Mutating a minibinder against serine acetyltransferase

The starting design was a helical minibinder of 72 residues, modelled against a largely hydrophobic, helical surface of serine acetyltransferase from Actinomycetota. All structures and binding outcomes described here came from computation, and none was measured.

The target sequence, possibly a single domain of the enzyme, was: MPTDRSDLKSLLAADRAANRDSGKGRLVTAAFRLTAAARDRGDGGSLGRVATLVYRLGIDWVLGIDLPPETRVGPGLAIFHGTGLVVHPTTVIGSDVMLRHGITLGAAGDGRTGDEGTGPRIGDRVTIGAGAIVLGPITVGDDAVIGAGAVVVDDVPDGAVVVGNPARVVRIRERLR

The binder started as: SSERRKEFKKYVRIAREAHKAGDEKRFRGALRTLGLKFFGLSEEEFEEYDKLINFNNAEAVEILLMLIDLFA

Computed backbone of the complex, before any changes:
Amino acid sequence: MPTDRSDLKSLLAADRAANRDSGKGRLVTAAFRLTAAARDRGDGGSLGRVATLVYRLGIDWVLGIDLPPETRVGPGLAIFHGTGLVVHPTTVIGSDVMLRHGITLGAAGDGRTGDEGTGPRIGDRVTIGAGAIVLGPITVGDDAVIGAGAVVVDDVPDGAVVVGNPARVVRIRERLR
Amino acid sequence: SSERRKEFKKYVRIAREAHKAGDEKRFRGALRTLGLKFFGLSEEEFEEYDKLINFNNAEAVEILLMLIDLFA
């Protein structure tokens, strides 16, 4: 579905607000949204290919951040540092998610390119700590916290805090009314 | 350097102004300078990508220029 100009403006604004304390985050998320929009509006994907080249050169090659522009990402994506972030293009990321550096969101299998499957579905308001690895067609529930360096290969309940390799739930936070 | 960044911004501005004025030749010339000098494209690579840019799709051109400008 093509992104219209008003939808693009609101995505850019939400991401900018989420990255108020991260200059790199503001650059990456703006580039991501503009590239995605160019891909949607370029009939047959022609202009999207040019935009993808610019994005790949500036973000992937220079900054070491591999967030494919076709990834479905809700508004308010926050990225802190970001270097070493690798996201499988089939990953779905909800609204107001915070990602740090060195994170892998990948499909299950041998871990190569994720050819065997679908990347994870990340809910809303999830925080993913530096160096975490989330693999497979699993769901990370809303408000979950993935601890730094955690290796997550099973579903994570809403509000759960998971740590370790393999990741285990160490707490489930009850939402207040 | 500072001089290189100023030159980059100059060519983005030239491309934007040329597009608004309907000056396709000047627009594509500015993009050529950006592609070859600042993005490291060969002439062959630039020509391949240049063919993909529809000058008359004003919304898409604006988005592309906004994206390029982020890398100044």

The binder's fourth helix supplied most of the interface. Its Ala60, Ile63, Leu64, Met66, Leu67, Ile68, Leu70 and Phe71 formed a nonpolar face against target residues that included Leu27, Ala31, Leu34, Leu47, Val50 and Val54, while its Glu59 made a salt bridge with target Arg41. Alongside, binder Phe39 in the second helix, Tyr49 and Leu52 in the third, and the loop residues Leu41 and Ile53 lay along the target from Ser46 to Val54. Each mutant was built from and compared with the current lead, meaning the best design up to that point, which at first was the starting design.

The likely effect of L67R was weaker predicted binding. Binder Leu67 had sat among target Ala31, Leu34, Ala51 and Val54, and with arginine there the binder could not be placed with confidence. These nonpolar neighbours offer nothing to compensate a buried charge, which probably added to the difficulty of fitting a longer side chain.

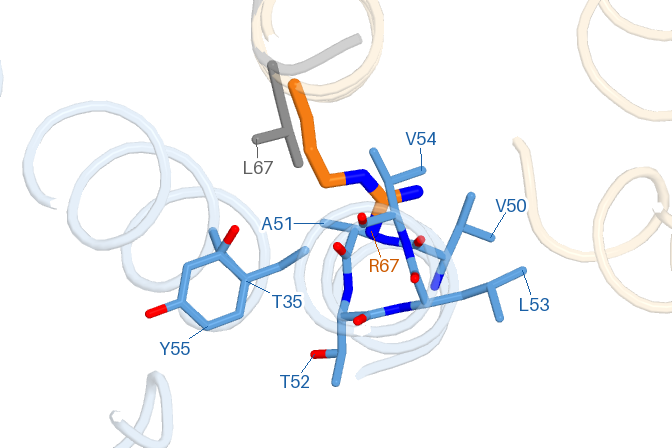
L67R laid onto the earlier design's pose, with the old side chain in gray, the new one in orange, and target residues including Thr35, Ala51 and Val54 in blue. In every panel, a dashed line is a polar contact in that particular model; the description keeps to bonds found in a majority of the models.

With L52R in place, the binder was predicted to bind about as well as before. Leu52, in the binder's third helix, had touched target Ser46, Arg49 and Val50. The arginine kept Ser46 and Arg49 but lost Val50, and it brought its positive charge close to that of Arg49. This tolerance suggested a partly exposed site where water could soften the repulsion. The current lead was unchanged.

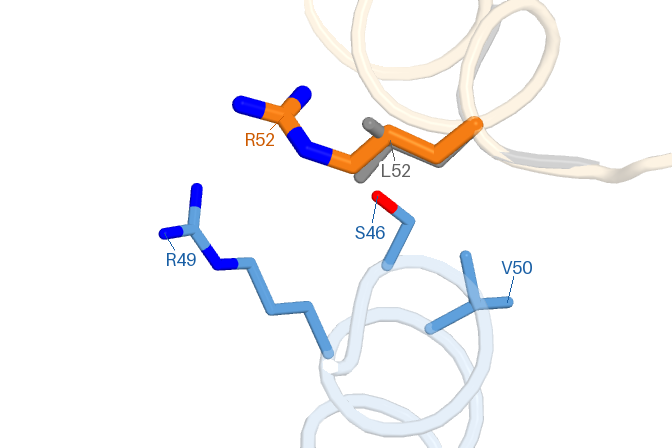
L52R beside target Ser46, Arg49 and Val50.

Next to the current lead, the L64V mutant was computed to bind the target worse. Binder Leu64 had reached target Leu47, Val50 and Ala51, and the mutant gave no reliable bound arrangement. Valine is also hydrophobic, but it is shorter and less comfortable in a helix, so either lost reach or a less stable fourth helix could have been responsible.

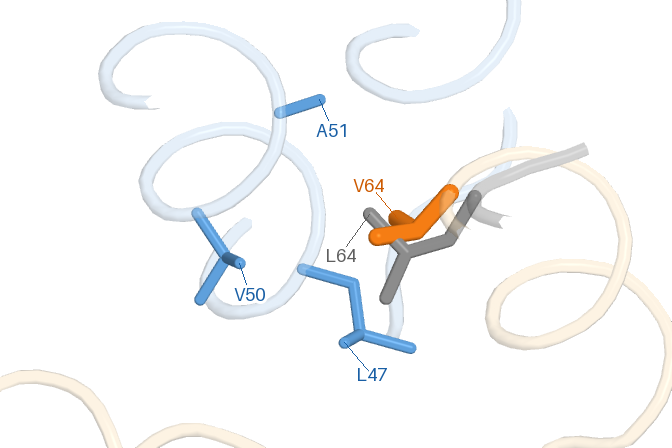
L64V with target Leu47, Val50 and Ala51.

Had I53S been adopted, the target would have been held about equally tightly, according to the prediction. Binder Ile53 had rested on target Val50, whereas the serine made a backbone hydrogen bond to target Ser46. Nearby, binder Leu52 lost its contact with target Val50, and binder Leu64 with target Leu47. The new bond may have offset the lost packing, but with no net gain the mutation was not kept.

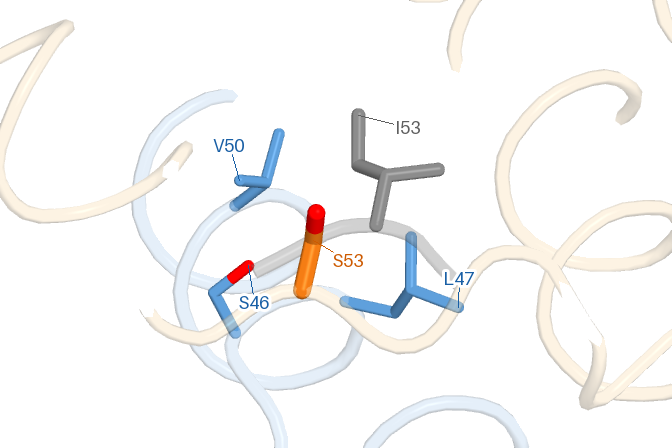
I53S near target Ser46, Leu47 and Val50.

Assuming the binder acquired L67F, the complex was expected to be less stable. Leucine's fit among target Ala31, Leu34, Ala51 and Val54 gave way to an uncertain placement of the binder. Phenylalanine preserved the nonpolar character of the position, so the result pointed to shape: a broad, rigid ring probably did not suit the space that leucine had occupied.

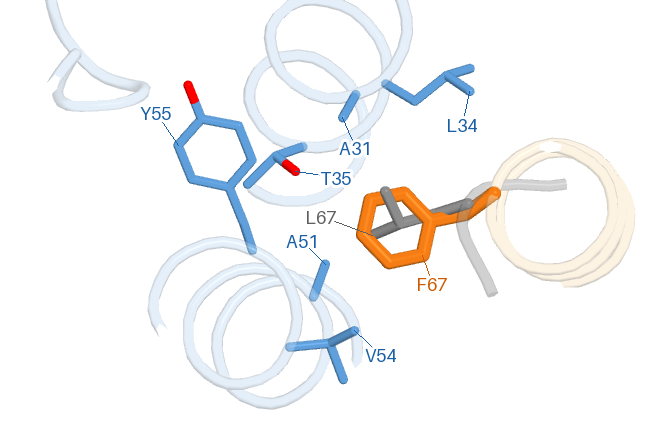
L67F among target residues including Ala31, Leu34, Ala51 and Val54.

The predicted effect of I68W was that binding weakened. Binder Ile68 had leaned on target Val54, and no dependable model of the tryptophan complex emerged. Binder Phe39, Leu67 and Phe71 also gathered around that valine, so a bulky indole ring may have crowded an already well-filled region.

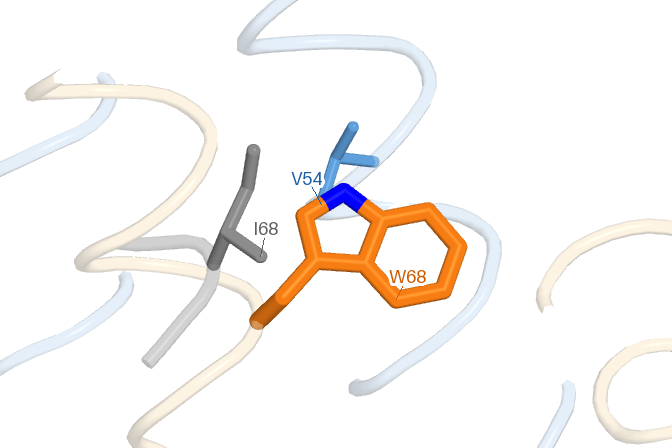
I68W next to target Val54.

With F39N in place, the modelled binder plausibly bound the target worse. Phe39 had extended from the binder's second helix to target Val54, and the mutant's position on the target was unresolved. A small polar amide is a poor substitute for a phenyl ring against valine, and the change probably removed useful hydrophobic cover.

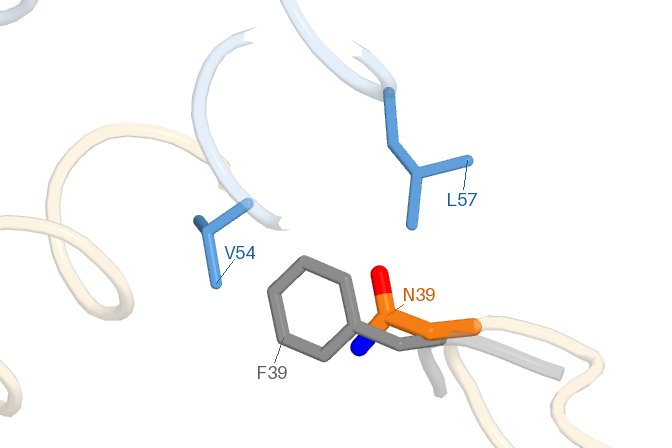
F39N with target Val54 and Leu57.

Compared with the current lead, the V61K mutant had weaker predicted binding. Binder Val61 had only grazed target Leu47, and the lysine mutant could not be positioned reliably. The contacts did not explain this loss, although an effect on the binder's own fold was possible.

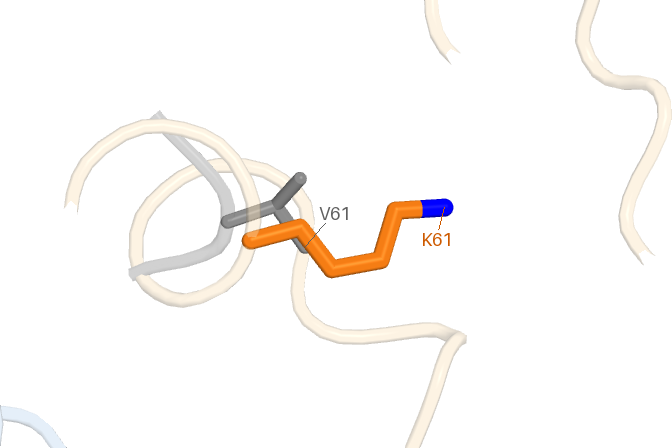
V61K on the binder, with no target residue close enough to be drawn.

Had F39A been adopted, the expected hold on the target would have been weaker. Alanine removed the ring that had met target Val54, and the bound arrangement again became uncertain. Since nonpolar alanine and polar asparagine both fell short, the loss of the large side chain was a likelier common cause than polarity.

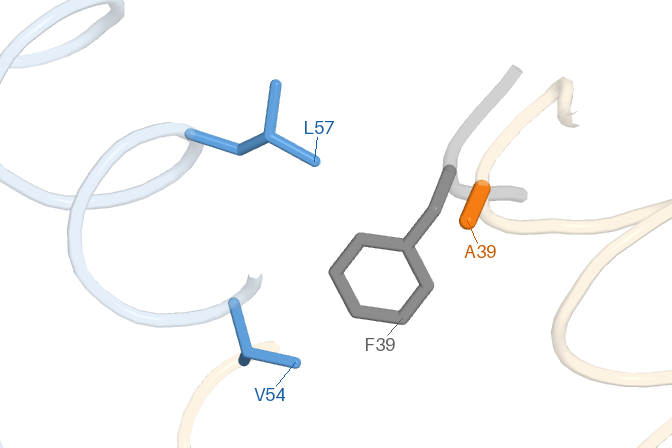
F39A with target Val54 and Leu57.

Assuming the binder took on I63V, the computed complex was less stable. Binder Ile63 had spanned target Leu8, Leu34, Ala38 and Arg41, while the valine mutant yielded no trustworthy placement. The two side chains branch alike and differ by a single methylene group, which suggested that isoleucine's extra reach mattered here.

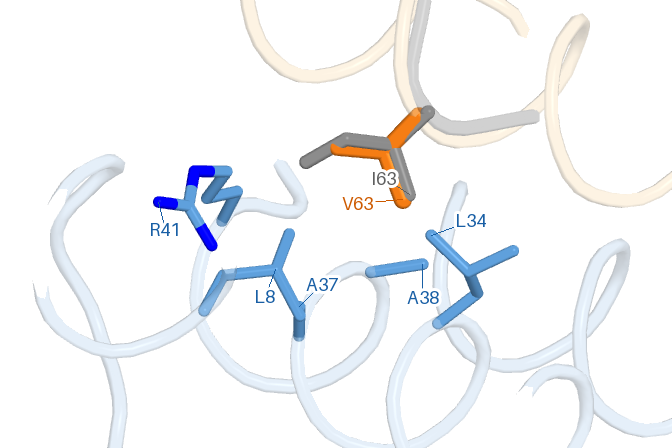
I63V among target Leu8, Leu34, Ala37, Ala38 and Arg41.

The likely consequence of A60I was a drop in predicted affinity. Binder Ala60 had lain against target Leu47, and with isoleucine there the model did not settle on a convincing complex. A bulky, branched hydrocarbon may have fitted poorly at this spot, where the target's nonpolar patch bordered a loop carrying the charged Arg41 and Asp43.

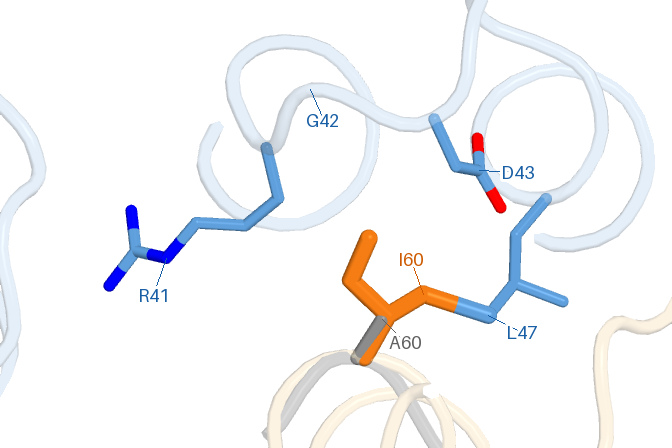
A60I near target Arg41, Gly42, Asp43 and Leu47.

With E62D in place, the binder was expected to bind the target much the same. Binder Glu62 had only brushed target Arg5, and the shorter aspartate formed a salt bridge with it, while binder Ile63 lost contact with target Leu8. The two changes may have cancelled, or the ion pair may have been too exposed to contribute much. The starting design remained the current lead.

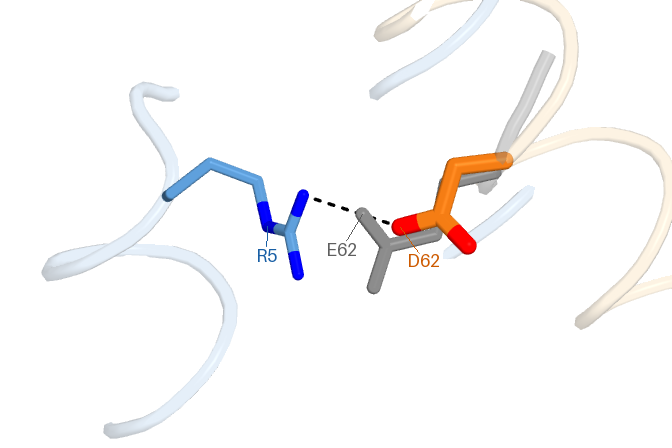
E62D beside target Arg5.

Next to the current lead, the Y49N mutant was predicted to bind far better. Tyr49, in the binder's third helix, had pressed against target Val50 and Leu53, whereas asparagine made only glancing contact with them. Binder Ile63 also lost target Leu8. These reduced contacts did not explain the gain, though removing the large ring may have let the rest of the binder seat more comfortably. Y49N was carried forward, and this mutant became the current lead.

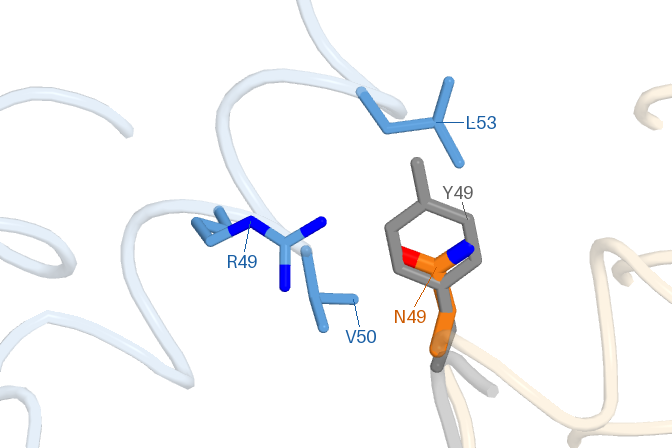
Y49N with target Arg49, Val50 and Leu53.

Had F71H been added to that lead, the target would have been held far more weakly, as modelled. Binder Phe71 had covered target Val54, Gly58 and Ile59. Histidine still met Val54 and Gly58 and even formed a hydrogen bond to the Val54 backbone, but it lost Ile59. That bond apparently could not repay the cost of putting a smaller, more polar ring on a hydrophobic surface.

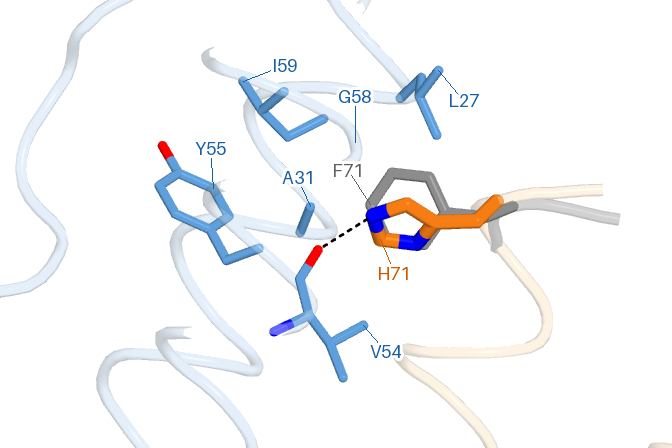
F71H among target residues including Val54, Gly58 and Ile59.

Assuming the binder acquired F71N instead, the predicted complex was far less stable. Asparagine scarcely reached target Val54 and Gly58, and the contact with Ile59 was gone. Taken with the histidine result, this suggested that the end of the fourth helix needed a large nonpolar side chain. Glycine has no side chain, so target Gly58 leaves a shallow hollow that a phenyl ring is well suited to cover.

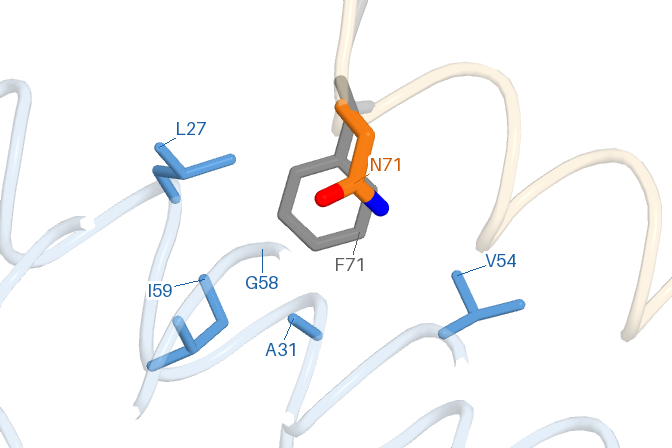
F71N with target Leu27, Ala31, Val54, Gly58 and Ile59.

The computed effect of L67M was that binding became far weaker. Where leucine had nestled among target Ala31, Leu34, Ala51 and Val54, methionine left the binder's placement in doubt. Methionine is hydrophobic and close to leucine in volume, but it is unbranched and more flexible. With arginine and phenylalanine also disfavored, the site appeared to select for leucine's particular shape.

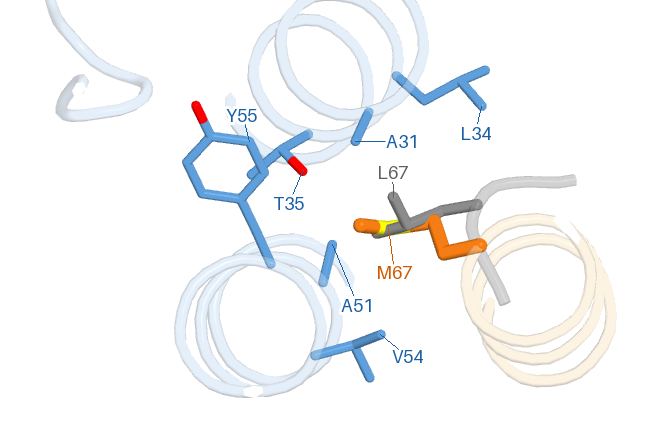
L67M surrounded by target residues including Ala31, Leu34, Ala51 and Val54.

With A60D in place, the binder was predicted to bind the target far better. The aspartate retained alanine's contact with target Leu47 and added a salt bridge to target Arg41, although it also approached the negative charge of target Asp43. Meanwhile binder Ile63 traded target Leu34 for Leu47. The new ion pair, perhaps helped by this repacking, seemed to outweigh the repulsion. Isoleucine at this position had fared poorly, albeit before Y49N was present, so charge was a more plausible explanation than added size. A60D joined Y49N in the current lead.

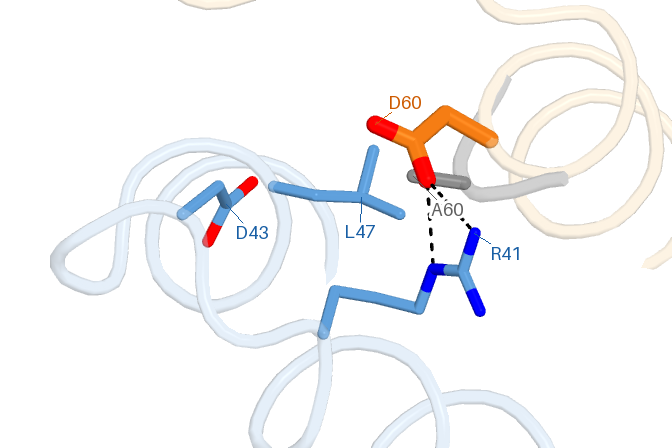
A60D beside target Arg41, Asp43 and Leu47.

Set against the current lead, the L52D mutant bound worse in the prediction. In that lead, binder Leu52 touched target Ser46 and Val50. Aspartate kept Ser46 and gained a salt bridge with target Arg49, but gave up Val50. Arginine had earlier lost Val50 too without a clear penalty, so that contact alone was an incomplete explanation. The cost of stripping water from a short carboxylate, aspartate's low preference for helices, or the changed background may have contributed. The mutation was dropped.

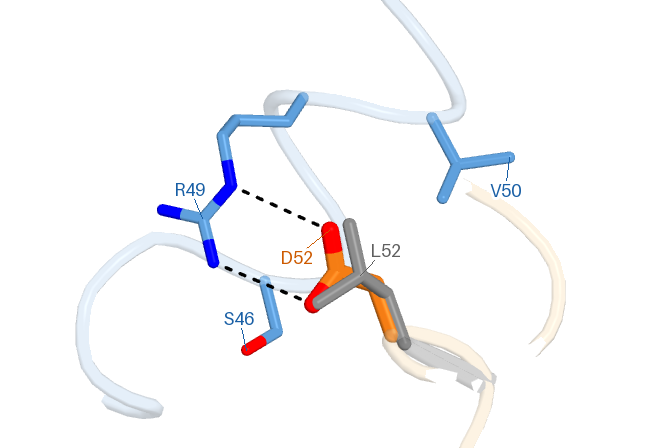
L52D with target Ser46, Arg49 and Val50.

The best design overall was Y49N+A60D, which had a confidently modelled interface and was predicted to bind far better than the starting design. Its sequence was: SSERRKEFKKYVRIAREAHKAGDEKRFRGALRTLGLKFFGLSEEEFEENDKLINFNNAEDVEILLMLIDLFA

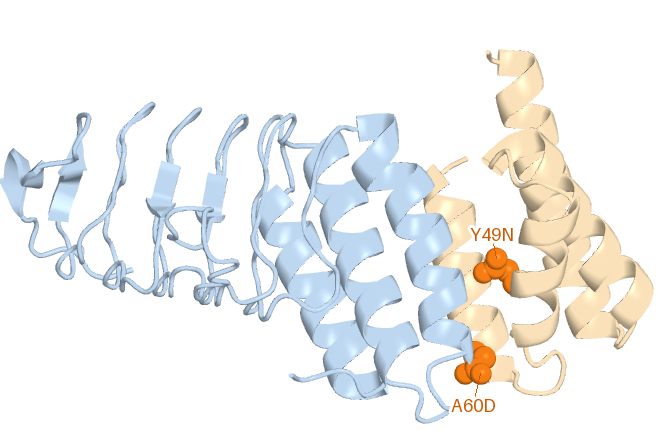
The whole final complex, with the target in pale blue, the binder in pale orange, and the side chains changed by Y49N+A60D as orange spheres.

Against this target, the predictions favored a closely fitted hydrophobic face on the binder's fourth helix, supported by Phe39 from the second helix lying over target Val54 and Leu57. They preferred leucine at binder position 67, among target Ala31, Leu34, Ala51 and Val54, and phenylalanine at position 71, across target Val54, Gly58 and Ile59. Binder Ile63 and Leu64 each did better than the shorter valine. Binder Leu41, Met66 and Leu70 extended the nonpolar surface but were never varied.

Around that core, the predictions favored acidic side chains near target Arg41, where binder Asp60 joined Glu59 in the final model, and Glu59 also paired with target Arg5. They also preferred the smaller asparagine to tyrosine at binder position 49. In the starting design, binder positions 52, 53 and 62 accepted arginine, serine and aspartate respectively, with little change.

The binder changes that the predictions disfavored were shrinking Phe39, making position 71 polar, reshaping or charging position 67, adding hydrophobic bulk at 60 or 68, and placing lysine at 61 or aspartate at 52. A new salt bridge or hydrogen bond was no guarantee of better predicted binding, and the one that accompanied a gain came from a side chain that also kept its nonpolar contact.